# Minibinder mutations against an Alicyclobacillus cupredoxin domain-containing protein

The target was a cupredoxin domain-containing protein from Alicyclobacillus.

Target sequence: MVEVVTMRRFSIWGRWAVAAGALALTGLSAFFAPQVQAQPRTLQIAITDAGFRPQNILVALNQPLQLRVVNVGKKAHQFSIPYYRIYTETLAPGRVSTIGFAPWTSGRFEYISDPAGGGGAEFTGWMTVVDATQRLK

Starting binder: DEYIDLVDVANNLISVVEAYREGDPSFAKRQGIDVERLIREGKELLEVLPESIRPFILEKIEILEKYLAQ

Predicted complex (target, then binder):
């Protein structure tokens, strides 16, 4: 078997990789399978100096969600969903924050910008969480 | 069989309406969103959405229909 490895320059890793490959394949499959069950949906929220765009989003209950929050304004802003205890740092113009979570409560929840941290929201948007388990055919 | 993602249809309805209200009528085109198709899919969505959200989605559909009629 070692003469086969002389043909391939990375055969040193190839021998160890055979055993590690079996573990990696098994572990990789198990690792990806749980995450694939709940493929993340990605939504973007832009923060302008006048408010959120969109001001309303709809998301699925118990489905992993990534929110890409981008400050497209000229002022510093911030993003929070207080019900879900999500708070970003202050976002300077052009900064992006990506937030991953799975909403576990249906309903309608505010998201806010509060760059002063407790001074009150400068503007508000709404995240509606629905129990939507089916796609249309 | 093709499947329509209910959440994607709902968010596209919401976003396109907001863009129209803010004076950005090119938003749907820039996003590759066919508004006539979106209205059709939105009407199908009403049949399967939880009843608590149906009036909200219906409002978005009606707003889009008004903008298309211009």
């Amino acid at each position: 078997m070692v003469e086969v490895v002389t043909m391939r320059r990375f055969s040193i890793w190839g021998r160890w990789a055979v055993a590690a490959g079996a573990l990696a394949l098994t572990g990789l499959s198990a690792f990806f399978a749980p995450q694939v069950q709940a493929q993340p949906r990605t939504l973007q929220i832009a923060i302008t100096d006048a408010g959120f765009r969109p001001q309303n989003i709809l998301v699925a209950l118990n489905q992993p969600l990534q929110l890409r929050v981008v400050n497209v304004g000229k002022k510093a802003h911030q993003f929070s969903i207080p019900y879900y205890r999500i708070y970003t740092e202050t976002l300077a113009p052009g900064r992006v924050s990506t937030i991953g979570f799975a909403p576990w409560t249906s309903g309608r929840f505010e998201y806010i910008s509060d760059p002063a941290g407790g001074g009150g929201a400068e503007f508000t948007g709404w995240m509606t969480v629905v129990d939507a388990t089916q796609r249309l055919k | 069989d093709e499947y329509i993602d209910l959440v994607d249809v709902a968010n596209n309805l919401i976003s396109v309406v907001e863009a129209y209200r803010e004076g950005d009528p090119s938003f749907a085109k820039r996003q590759g969103i066919d508004v006539e198709r979106l209205i059709r899919e939105g009407k199908e969505l009403l049949e399967v959405l939880p009843e608590s959200i149906r009036p909200f989605i219906l409002e978005k559909i009606e707003i889009l229909e008004k903008y298309l009629a211009q």

All structures and changes in binding here came from computation, not experiment.

## The first helix and the target's strands

The first variant combined D5N, N11L and E44Q, and predicted binding was greatly reduced. In the starting binder's first helix, D5 formed a salt bridge with target R41, while N11 touched target L43 and hydrogen-bonded to the backbone of target L58. Asparagine lacks the charge for that bridge, and a leucine side chain cannot hydrogen-bond, so either loss may have mattered. Binder E44 had only grazed the target. The variant could not be placed reliably.

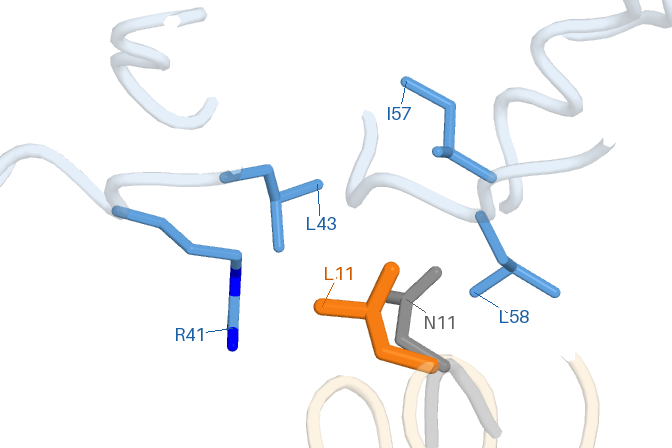
N11L overlaid on the earlier pose near target L43 and L58, with the old side chain gray, the new one orange and target residues blue. In every panel, a dashed line is a polar contact in that particular model; the text follows the consensus of the predictions, so the two can differ.

V7S, E22Q, Q31S and V48Q together also reduced predicted binding sharply, leaving no dependable pose. Binder V7 had rested against target R41, L58, V59 and A60, a largely nonpolar patch that a small polar serine would cover poorly. The variant also removed the charge that paired with target R53 and put a polar group where binder V48 had met target L136.

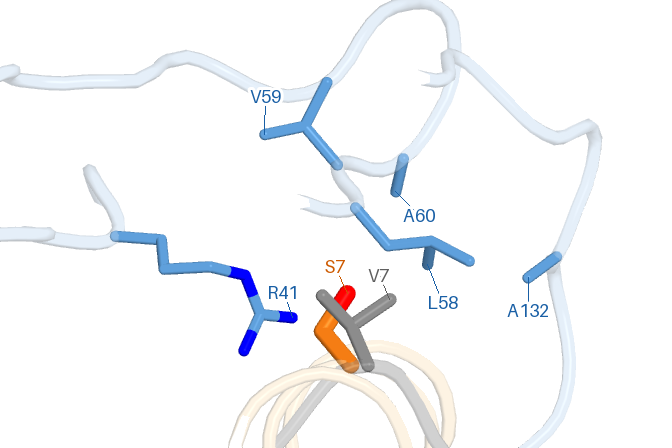
V7S overlaid on the earlier pose near target L58, V59 and A60.

With I4L, D8I and A10E, predicted binding was again much reduced and the pose uncertain. Binder I4 had touched target L136, and D8 had paired with target R41. A10E put a carboxylate where alanine had lain against target L58. Burying charge against leucine is costly, though its effect was not separated from the others.

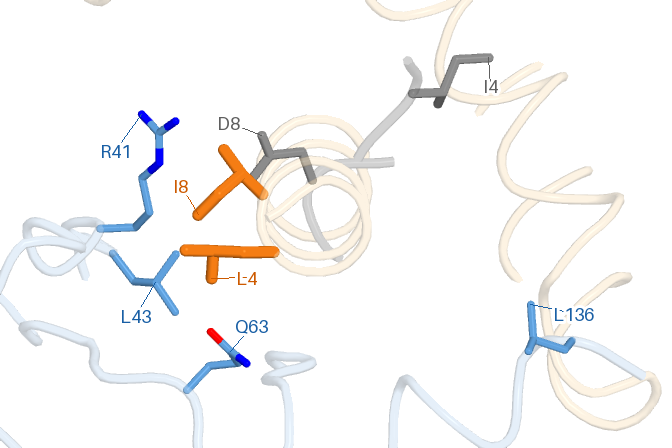
D8I and I4L with target R41, L43, Q63 and L136.

Pairing I14R with E18G strongly reduced predicted binding. Binder I14 had leaned on target N56. Binder E18 had lain along target P54 and Q55, hydrogen-bonding to N56 and to the backbone of Q55 and N56. Glycine offers none of those bonds and tends to destabilize helices, while arginine added bulk and charge one turn away. No reliable complex emerged.

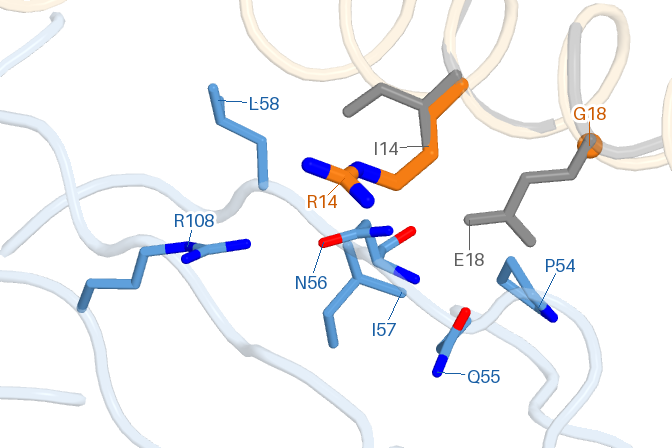
I14R and E18G overlaid on the earlier pose near target P54, Q55 and N56.

Next came Y3F, V7L and E22D, which greatly improved predicted binding. Binder Y3 had rested on target R135; in the shifted pose, F3 also reached target A60, V130 and A132. Losing the hydroxyl plausibly let the ring settle among these nonpolar side chains. Binder L7 kept valine's contacts with target L58, V59 and A60 but left R41, and the shorter D22 retained the salt bridge to target R53. Binder I4 also moved from target L136 to R41 and Q63. No mutation could be credited alone, and this variant became the template, the design on which further mutations were made.

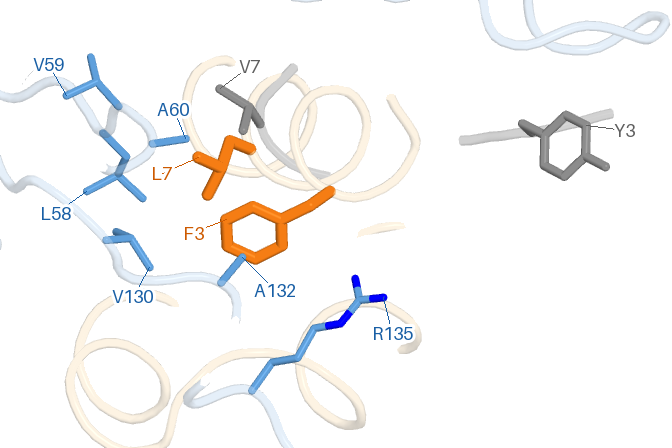
V7L and Y3F, with the old binder overlaid on the new pose, near target L58, A60, V130, A132 and R135.

## Polar contacts and the nonpolar patch

Predicted binding was heavily reduced by D8E, E18R, R37D and E51Q, and the pose became unreliable. The likeliest cause was E18R, since backbone NH groups, such as those of target Q55 and N56, need an acceptor, and arginine is a donor. D8E kept the charge that had paired with target R41, while binder R37 and E51 had made no lasting contact.

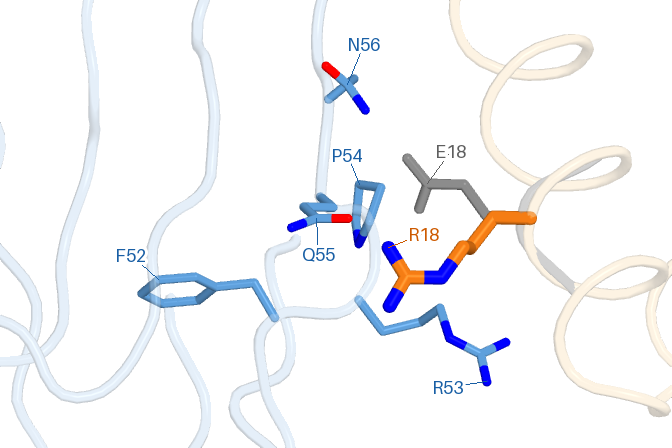
E18R overlaid on the earlier pose near target P54, Q55 and N56.

A variant carrying D1N and R54H reduced predicted binding. Both positions were peripheral: binder residue 1 went from brushing target V36 to brushing Q63, and residue 54 lost a faint contact with target L136. The pose shifted and a backbone hydrogen bond between binder V48 and target L136 disappeared, but the contacts gave no clear explanation.

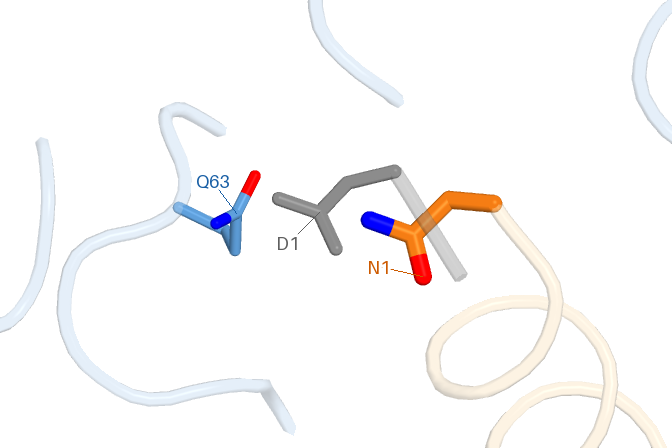
D1N beside target Q63.

L7G with E51L left predicted binding far below the template's, with no trustworthy pose. Binder E51 had no stable target partner, whereas L7 had covered target L58, V59 and A60. Glycine would leave that patch bare and loosen the helix, making it the more likely cause.

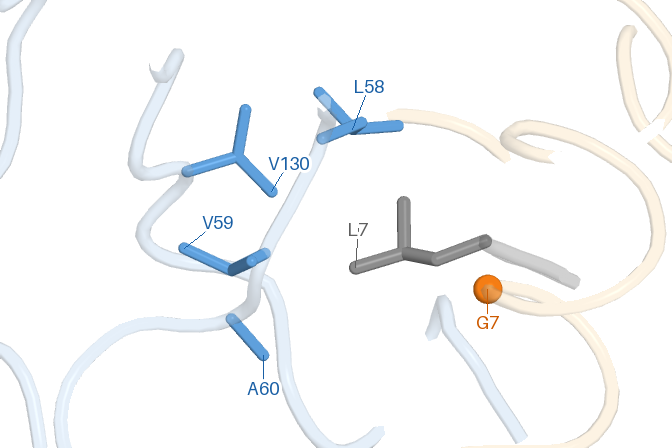
L7G beside target L58, V59, A60 and V130.

The combination of F3Q, D8N and E18K reduced predicted binding severely. Glutamine replaced the ring that had fitted among target A60, V130, A132 and R135, asparagine removed the charge facing target R41, and lysine could not accept hydrogen bonds from target Q55 and N56. With no credible pose, these losses could not be ranked.

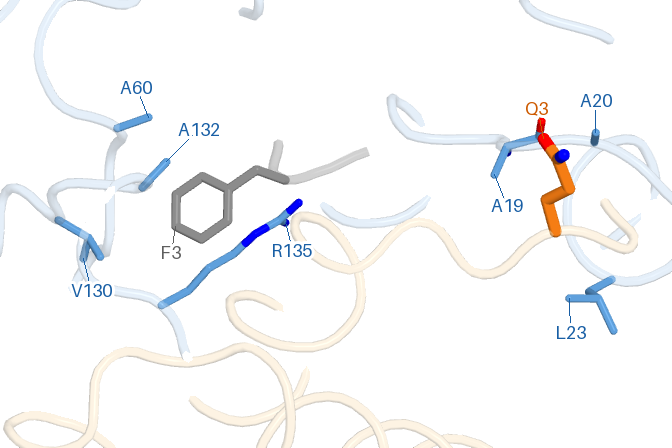
F3Q overlaid on the earlier pose near target A60, V130, A132 and R135.

After E47K, E51D and I53V, predicted binding was essentially unchanged, so the template stayed. Binder residue 47 lost a marginal contact with target L136, and residue 51 remained unengaged. In the same binder loop, I53 had pressed against target V130, while the smaller valine only skimmed V130 and T128. Binder E18 lost a hydrogen bond to target N56 but kept those to the backbone. The V48 backbone bond also vanished, suggesting it was not essential.

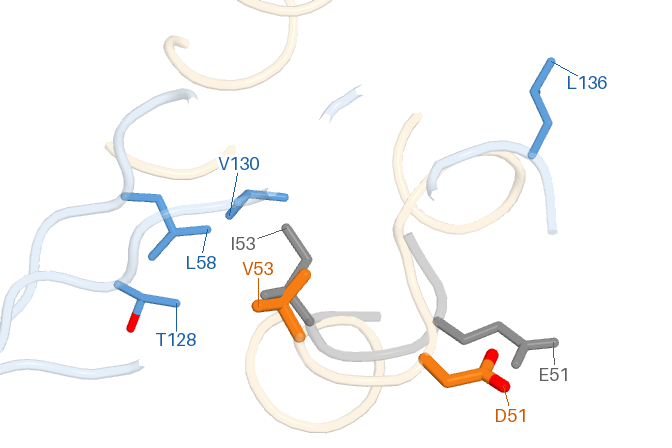
I53V and E51D with target L58, T128, V130 and L136.

D8N, E18F and V48F produced a large reduction in predicted binding and no settled pose. Phenylalanine at binder position 18 could not replace glutamate's hydrogen bonds to target Q55 and N56. The charge opposite target R41 was also gone, and the new ring at binder position 48 may have crowded its surroundings near target L136.

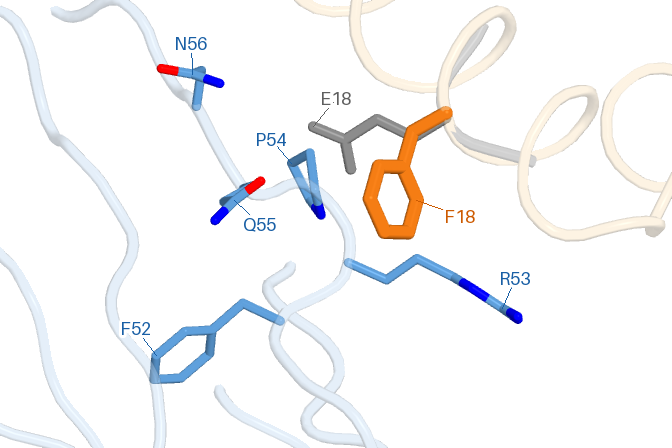
E18F beside target R53, P54, Q55 and N56.

When L7W, N12L, D22S and G32M were combined, predicted binding was much reduced. Binder W7 left target V59 and spread over R41, L58, A60, V130 and A132, but in the shifted pose binder F3 lost target A60, V130 and R135. The tryptophan seemed to take over its neighbor's space. Binder S22 merely grazed target R53, giving up the salt bridge, and binder positions 12 and 32 stayed out of steady contact.

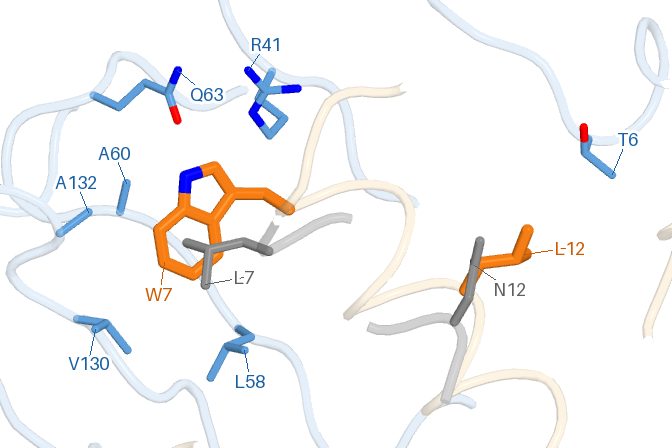
L7W and N12L with target R41, L58, A60, V130 and A132.

L6V plus E18M markedly reduced predicted binding as well. Binder M18 lay against target R53 and P54 but made none of glutamate's hydrogen bonds, which suggested that similar length was not enough. Binder residue 6 lost a light touch on target R135, and as the pose moved, binder P50 came away from target Q134 and R135. Valine's poorer fit to helices may also have contributed.

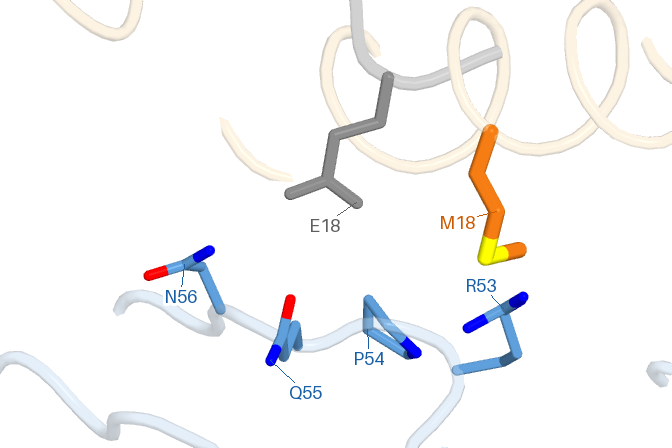
E18M beside target R53, P54, Q55 and N56.

## The rim of the interface

I4L and I53V together improved predicted binding, giving a new template. Binder L4 kept isoleucine's contacts with target R41 and Q63 and, in a shifted pose, added a hydrogen bond to R41 involving the backbone. Binder V53 again only skimmed target T128 and V130. Because I53V had appeared in a neutral variant, I4L was the likelier contributor, perhaps helped by leucine's preference for helices. Its earlier appearance in a much poorer variant had come with D8I and A10E, on a different template.

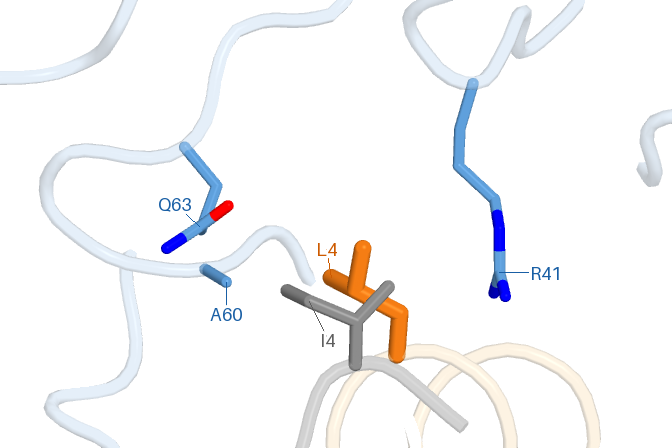
I4L beside target R41, A60 and Q63.

Predicted binding improved again with D8Q, V35P, E41Q and E51D, and all were carried forward. Binder Q8 gave up the salt bridge to target R41, showing that this bridge was dispensable here and weakening the case against the earlier position 8 mutations. None of the mutated residues held a steady target contact, although binder R21 gained a hydrogen bond to target Q55. The benefit may have been indirect, and its source remained unclear.

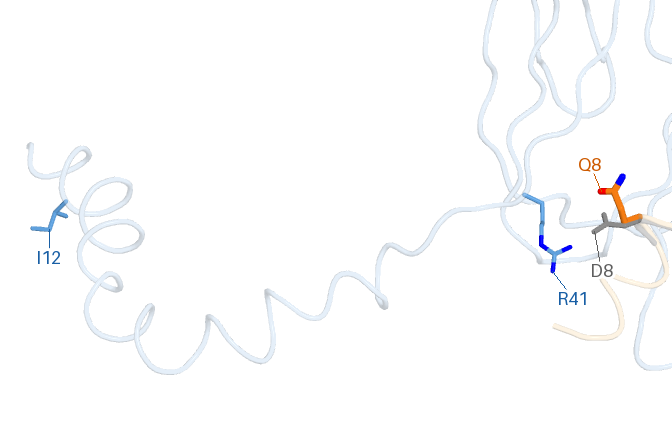
D8Q with target I12 and R41.

L6V, A10T, A19V and S52L reduced predicted binding drastically, leaving no convincing pose. The original binder residues had only brushed target R135, L58, R53 and Q134, respectively. Valine and threonine branch close to the backbone, so these substitutions may have weakened the first helix, while leucine added bulk to the loop near target Q134.

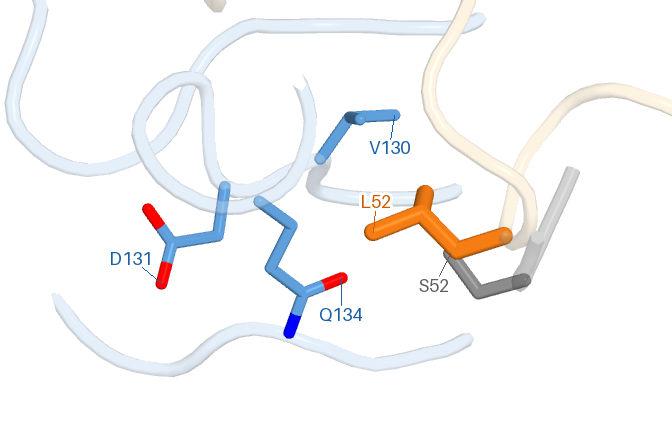
S52L overlaid on the earlier pose near target V130, D131 and Q134.

## What the target wants from a binder

The best design carried Y3F, I4L, V7L, D8Q, E22D, V35P, E41Q, E51D and I53V. Its predicted binding was greatly improved over the start, and its interface was modelled with confidence.

Final binder: DEFLDLLQVANNLISVVEAYRDGDPSFAKRQGIDPERLIRQGKELLEVLPDSVRPFILEKIEILEKYLAQ

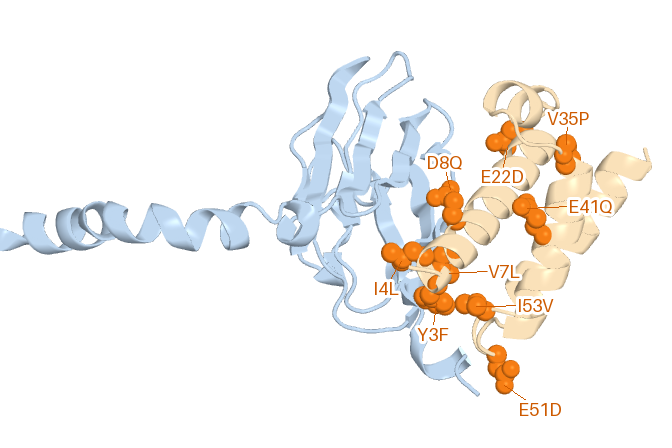
The final complex, with the target pale blue, the binder pale orange and side chains that differ from the start as orange spheres.

The predictions favored a binder whose first helix laid nonpolar side chains over target L58, V59, A60, V130 and A132: phenylalanine at position 3 and leucine at 7, with another leucine at 4 against target R41 and Q63. Binder P50 and V53 bordered this patch at target V130, and binder I14 and F56 rested on target N56.

The favored polar contacts were binder E18 with target Q55 and N56, binder N11 with the backbone of target L58, and binder R21 with target Q55. Acidic residues met the target's arginines, D5 at R41 and both D22 and D24 at R53, while position 8 needed no charge.

The predictions argued most consistently against replacing binder E18, although it was never mutated alone. They also disfavored variants with glycine, serine or tryptophan at position 7, glutamine at 3, glutamate at 10, or extra valines and threonines in the first helix. Since mutations always came in groups, each of these preferences remained an inference.